A tryptophan on a loop, with a histidine and a leucine among its neighbors, marks the site considered here on the YEATS domain of transcription initiation factor TFIID subunit 14 from Schizosaccharomyces pombe.

The target sequence is: MTTVKRTVRLITDQNVLPGGEAAVLNDQSFPVREWSIKLVCLNPQGEETDASFVDRVTYKLHPTFQNPTRTIRKPPFQIKEQGWGEFEMEIIIYYADKGGEHRFLHYLHFQQEHYHEDIELNINATRPGLLKALTAT

The starting design, a 79-residue helical minibinder, is: GREVRRRAERVLREAHALVEEVYRSPSGKPTPAQRRRMRRYRRELAELAGYFESRDPRLSRRLRAAGFWLAMLAKYLEQ

All structures and binding effects here are computed, and none has been tested experimentally.

On binder helix 3, Trp69 lies against target His62, Thr64, Trp84 and Gly85 and hydrogen-bonds to the Glu86 backbone. Binder Phe68 and Met72 cover target Leu25 and Trp84, while helix 1 rests on target Pro63 and Thr64. Each mutant is made from the best design so far, the baseline.

The M72Y variant is predicted to bind the target worse. Binder Met72 lies against target Ala23, Leu25 and Trp84, but the tyrosine mutant cannot be placed reliably, so its contacts offer no explanation.

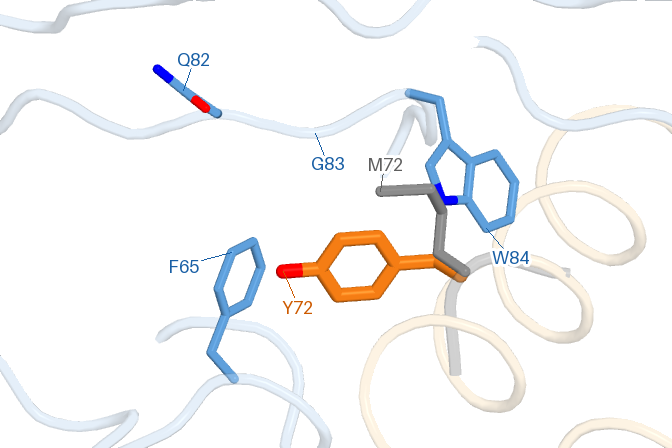
M72Y with target Phe65, Gln82, Gly83 and Trp84, showing the old side chain in gray, the new in orange and target residues in blue. Dashes in these pictures mark polar contacts in a single prediction; the text follows the consensus of the predictions, so the two can differ.

The model says H16A/M72L weakens the interface. Binder His16 has no stable contact to lose, which casts suspicion on replacing the flexible methionine with branched leucine. The pose is uncertain, though, and neither substitution is isolated.

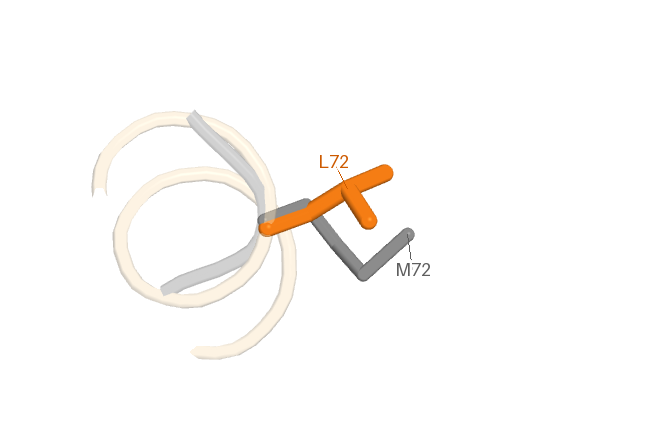
Close-up of M72L on the binder.

With Y23R/F68Q, the binder is expected to end up binding worse. Polar side chains replace the rings that meet target Thr64 (binder Tyr23) and target Leu25, Phe30 and Trp84 (binder Phe68). No dependable pose emerges, and either loss could be responsible.

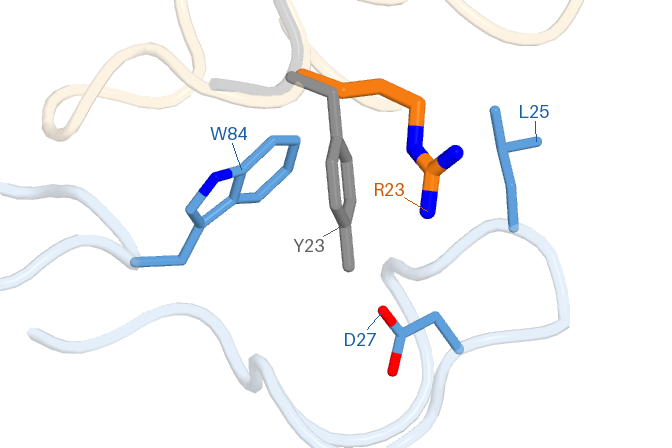
Y23R with target Leu25, Asp27 and Trp84.

According to the prediction, L73Y binds worse than the baseline. Binder Leu73 sits against target Thr64, where a bulky ring may not fit, although the mutant's placement is too uncertain to confirm that.

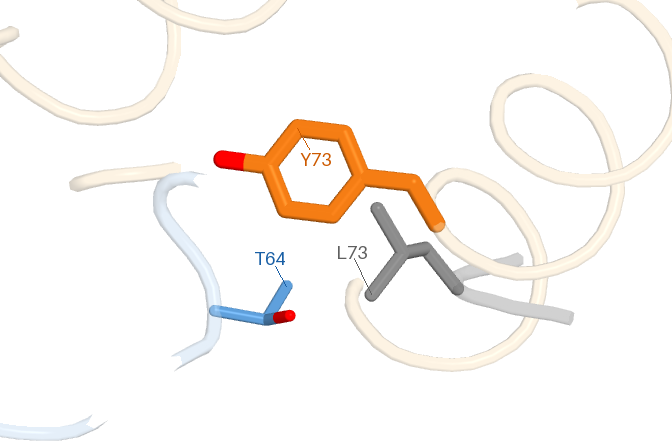
L73Y with target Thr64.

The H16M variant is predicted to bind better. Where the histidine makes no lasting contact, methionine reaches from helix 1 to target His62 and Pro63, and binder Met72 also picks up target Val24. A flexible nonpolar chain plausibly suits the faces of those two rings. H16M is carried forward.

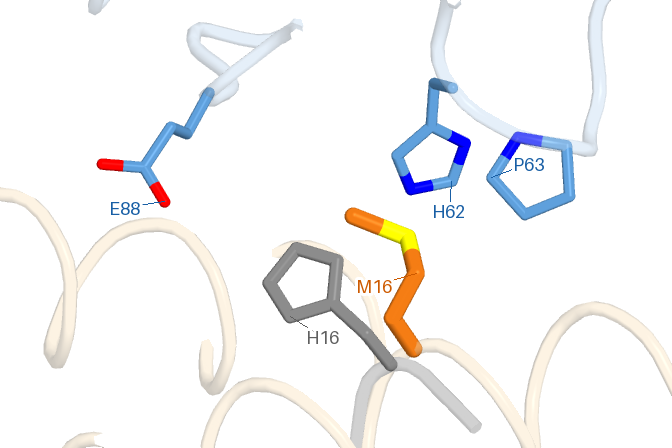
H16M with target His62, Pro63 and Glu88.

In the model, V19I leaves the interface about as strong as before. The extra carbon extends contact from target Pro63 to His62, but binder Tyr23 loses a hydrogen bond to the target Thr64 backbone, perhaps an even trade. The baseline keeps valine.

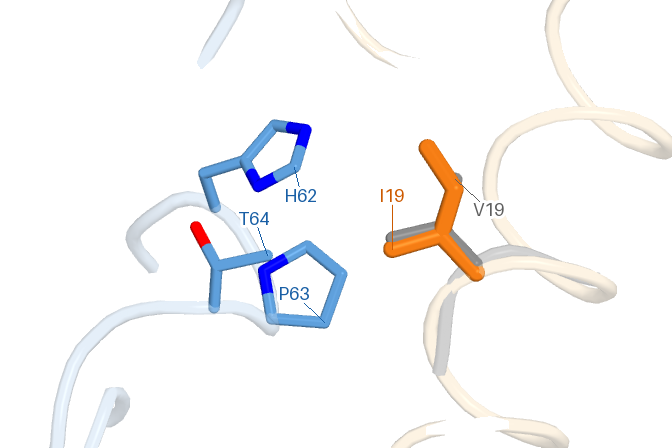
V19I with target His62, Pro63 and Thr64.

As for R58D/A65N, computed binding ends up far worse, with no trustworthy pose. Binder Arg58 has no regular partner, whereas Ala65 tucks against target Glu86 and Tyr107. Asparagine may crowd that spot, or aspartate may be unwelcome near an acidic surface.

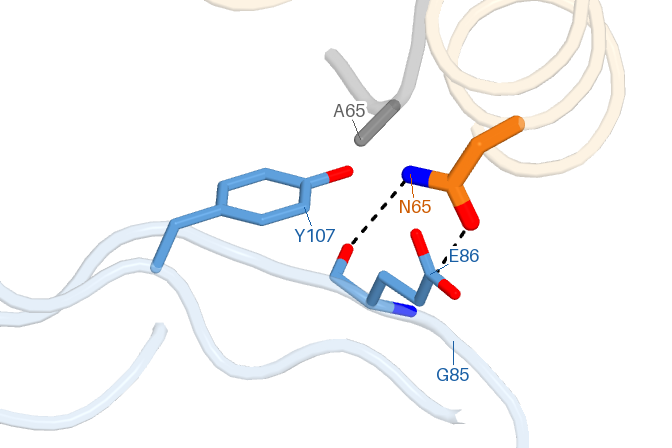
A65N with target Gly85, Glu86 and Tyr107.

The prediction puts R24E/M38L below the baseline. Binder Arg24 only grazes target Pro63, Phe65 and Pro68, and neither new residue engages the target. Elsewhere, binder Met72 loses target Ala23 and Val24, binder Tyr23 loses its hydrogen bond, and binder Glu9 approaches the like-charged target Glu88, so the cost may be indirect.

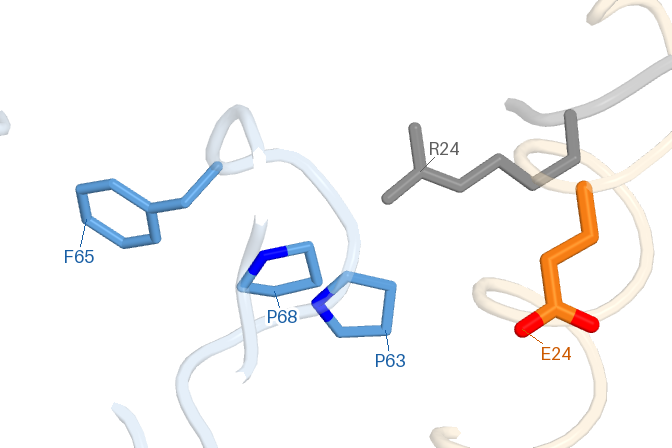
R24E with target Pro63, Phe65 and Pro68.

The V19I/A71L/M72Y variant is predicted to bind far better, and all three substitutions enter the baseline. Binder Ile19 adds target His62, binder Leu71 reaches beyond target Leu25 to Asn26, and binder Tyr72 covers target Ala23, Leu25 and Trp84. Since M72Y alone is unfavorable in the starting design, its value seems to depend on its surroundings. Leucine may complete the nonpolar patch beside the ring, but this mutant cannot apportion credit.

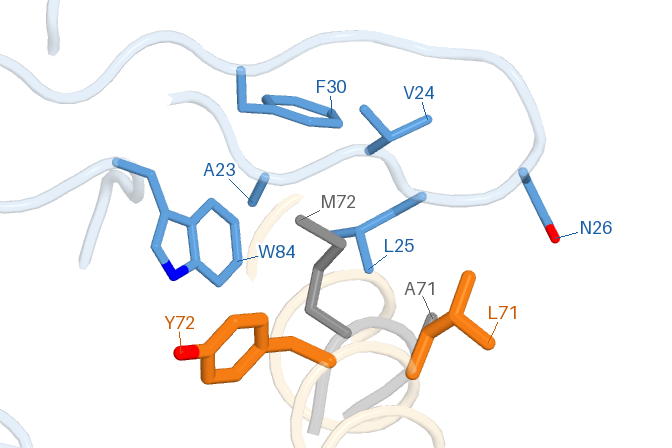
M72Y and A71L with target Ala23, Val24, Leu25, Asn26, Phe30 and Trp84.

The model says F68Q/Y72F greatly weakens the interface. Binder Phe68 touches target Leu25, Gln28, Phe30 and Trp84, of which glutamine keeps only Phe30. Without its hydroxyl, binder residue 72 loses target Ala23. Uncovering the hydrophobic patch is a likely cause, though both substitutions may contribute.

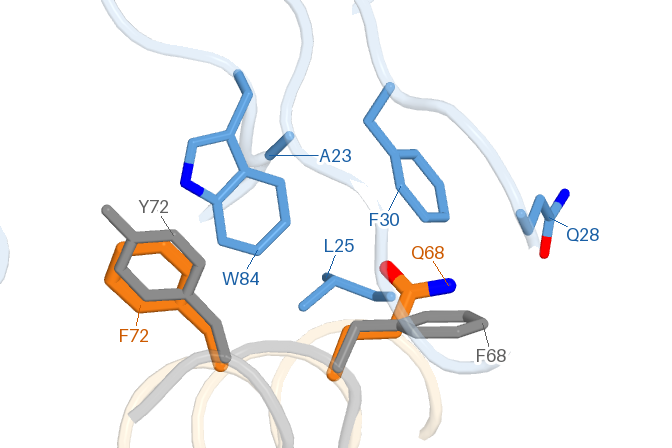
F68Q and Y72F with target Ala23, Leu25, Gln28, Phe30 and Trp84.

With F68L, the binder ends up with better predicted binding, and the leucine is kept. It gives up target Gln28 but retains Leu25, Phe30 and Trp84, suggesting that this patch needs nonpolar cover but not necessarily a ring. On helix 1, Tyr23 regains its hydrogen bond while Ile19 eases away from the target.

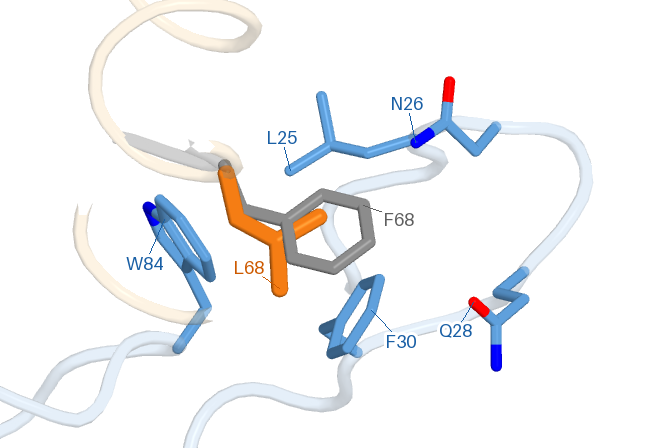
F68L with target Leu25, Asn26, Gln28, Phe30 and Trp84.

According to the prediction, W69I binds far worse than the baseline, and its pose is unresolved. Isoleucine presumably cannot span target His62, Thr64, Trp84 and Gly85 as the indole does, and its side chain has no hydrogen-bond donor for the Glu86 backbone.

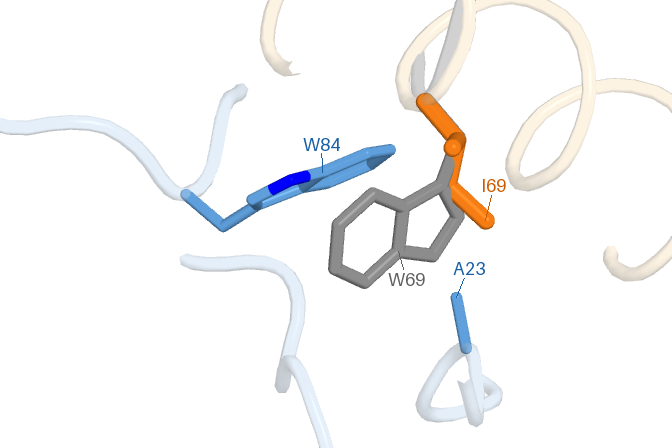
W69I with target Ala23 and Trp84.

The L68P/K75L/L77G variant is computed to bind far worse. Binder Pro68 loses target Leu25, and binder Leu75 trades the lysine's hydrogen bond to the target Val24 backbone for contact with Leu25. Binder residue 77 stays off the interface. Proline and glycine both tend to destabilize helices, so helix 3 itself may suffer.

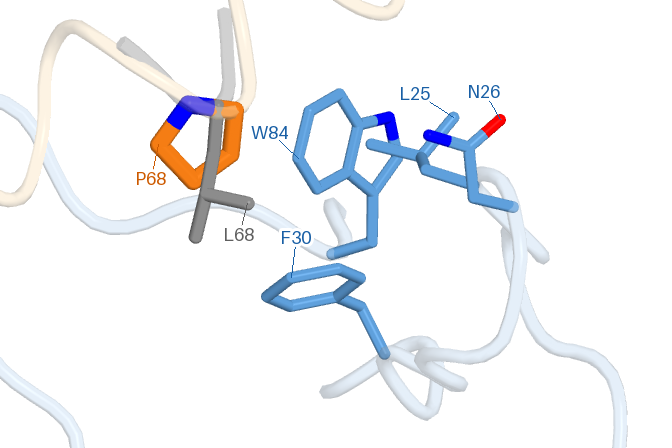
L68P with target Leu25, Asn26, Phe30 and Trp84.

In the model, I19Y weakens the interface severely. Tyrosine presses on target His62 and Pro63, which isoleucine only brushes in this baseline, but binder Met16 loses both and binder Glu20 loses Pro63. The large ring seems to displace its own neighbors.

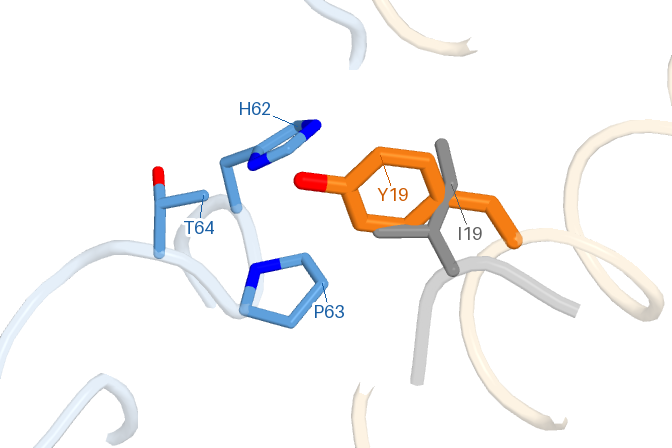
I19Y with target His62, Pro63 and Thr64.

As for R24E alone, the binder is expected to bind about as well as before, and arginine stays. Neither side chain holds a contact with the target. This hints that M38L accounts for the earlier pair's decline, although the baseline has since changed.

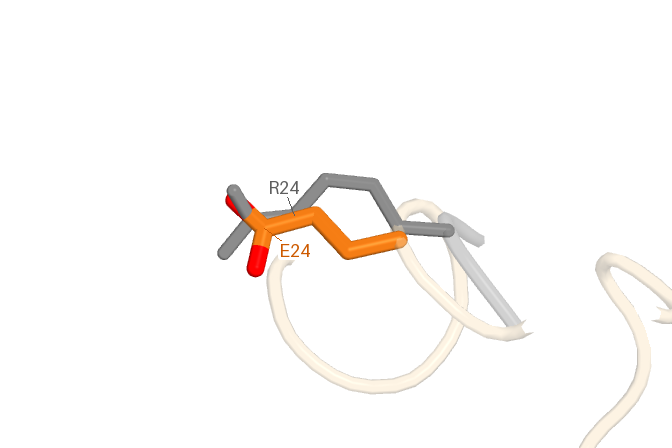
Close-up of R24E, with no target residue near enough to draw.

The prediction has the Y72M reversion binding worse than the baseline. Methionine keeps target Ala23, Leu25 and Trp84 and even adds Phe30, but binder Tyr23 and Ala65 lose contacts elsewhere. In this setting, the rigid tyrosine may seat the whole binder better.

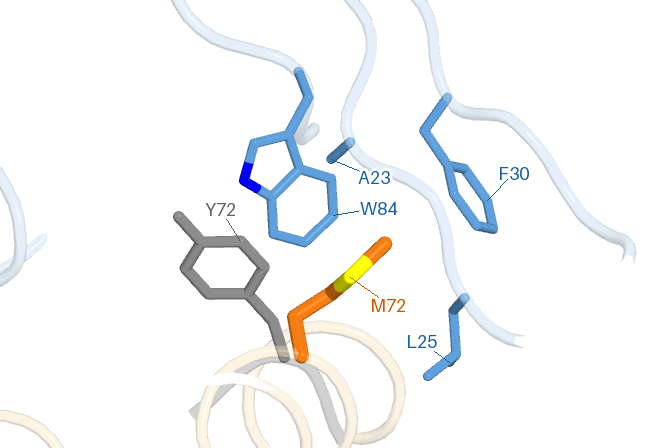
Y72M with target Ala23, Leu25, Phe30 and Trp84.

The R35L/L73V variant is predicted to bind better, and both substitutions are kept. Binder residue 35, on helix 2, is off the interface, and Val73 skims target Thr64 just as leucine does. Binder Ile19 settles back onto target His62 and Pro63 while binder Tyr23 loses its hydrogen bond, so the contacts do not clearly explain the gain.

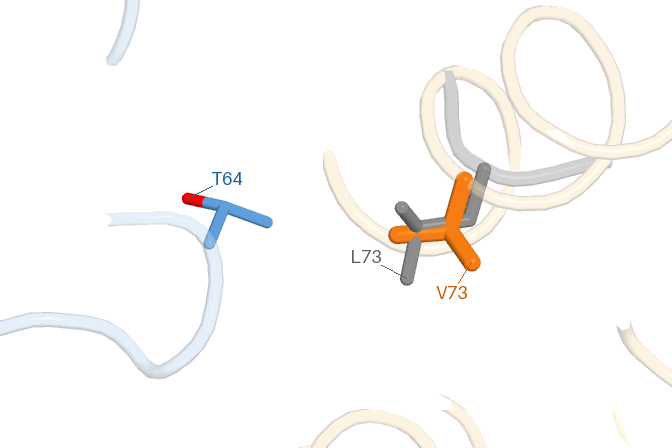
L73V with target Thr64.

The model says W69L sharply weakens the interface, leaving no credible pose. As with isoleucine, hydrophobicity alone apparently cannot replace the indole's broad contact with target His62 and Trp84 and its hydrogen bond to the Glu86 backbone.

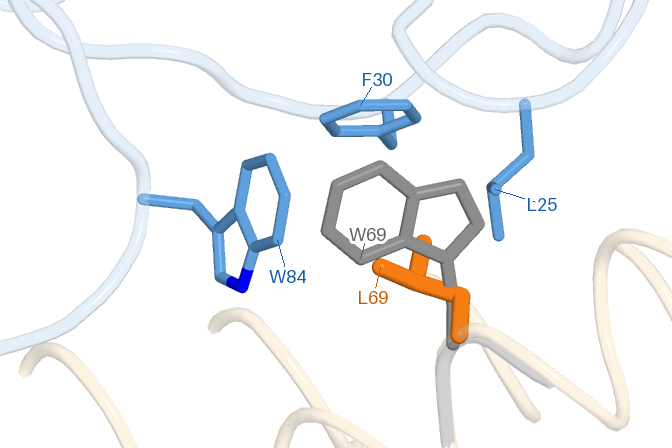
W69L with target Leu25, Phe30 and Trp84.

The best design carries H16M/V19I/R35L/F68L/A71L/M72Y/L73V. Its interface is modeled with confidence, and it is predicted to bind far better than the start.

Its sequence is: GREVRRRAERVLREAMALIEEVYRSPSGKPTPAQLRRMRRYRRELAELAGYFESRDPRLSRRLRAAGLWLLYVAKYLEQ

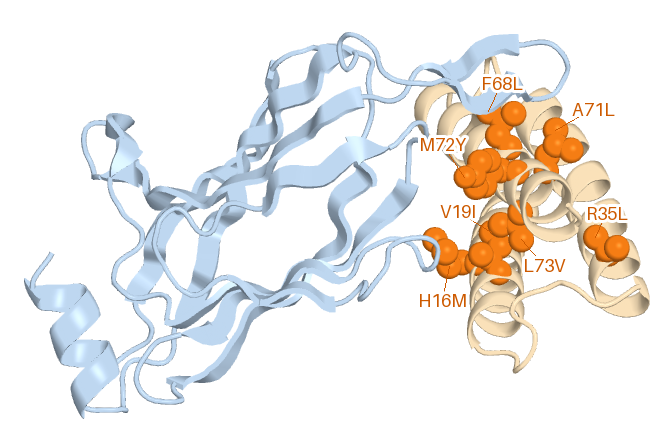
The whole final complex, with the target pale blue, the binder pale orange and side chains that differ from the start as orange spheres.

Above all, the predictions favor tryptophan at binder position 69, lying against target His62 and Trp84 and hydrogen-bonded to the Glu86 backbone. Beside it, they favor nonpolar cover for the patch around target Leu25 and Trp84: leucine at binder position 68, and Tyr72 in the company of Leu71. On helix 1, Met16 and a modestly sized branched residue at 19 suit target His62 and Pro63. The best model also has polar contacts at the rim, though none is tested alone: binder Arg61 and Arg62 form salt bridges with target Glu86 and Glu88, and binder Lys75 hydrogen-bonds to the target Val24 backbone.

On the binder, the predictions disfavor leucine or isoleucine at 69 and tyrosine at 19 or 73. With less certainty, because these come only in combinations, they also argue against glutamine at 68, asparagine in place of the small Ala65, and proline or glycine within helix 3.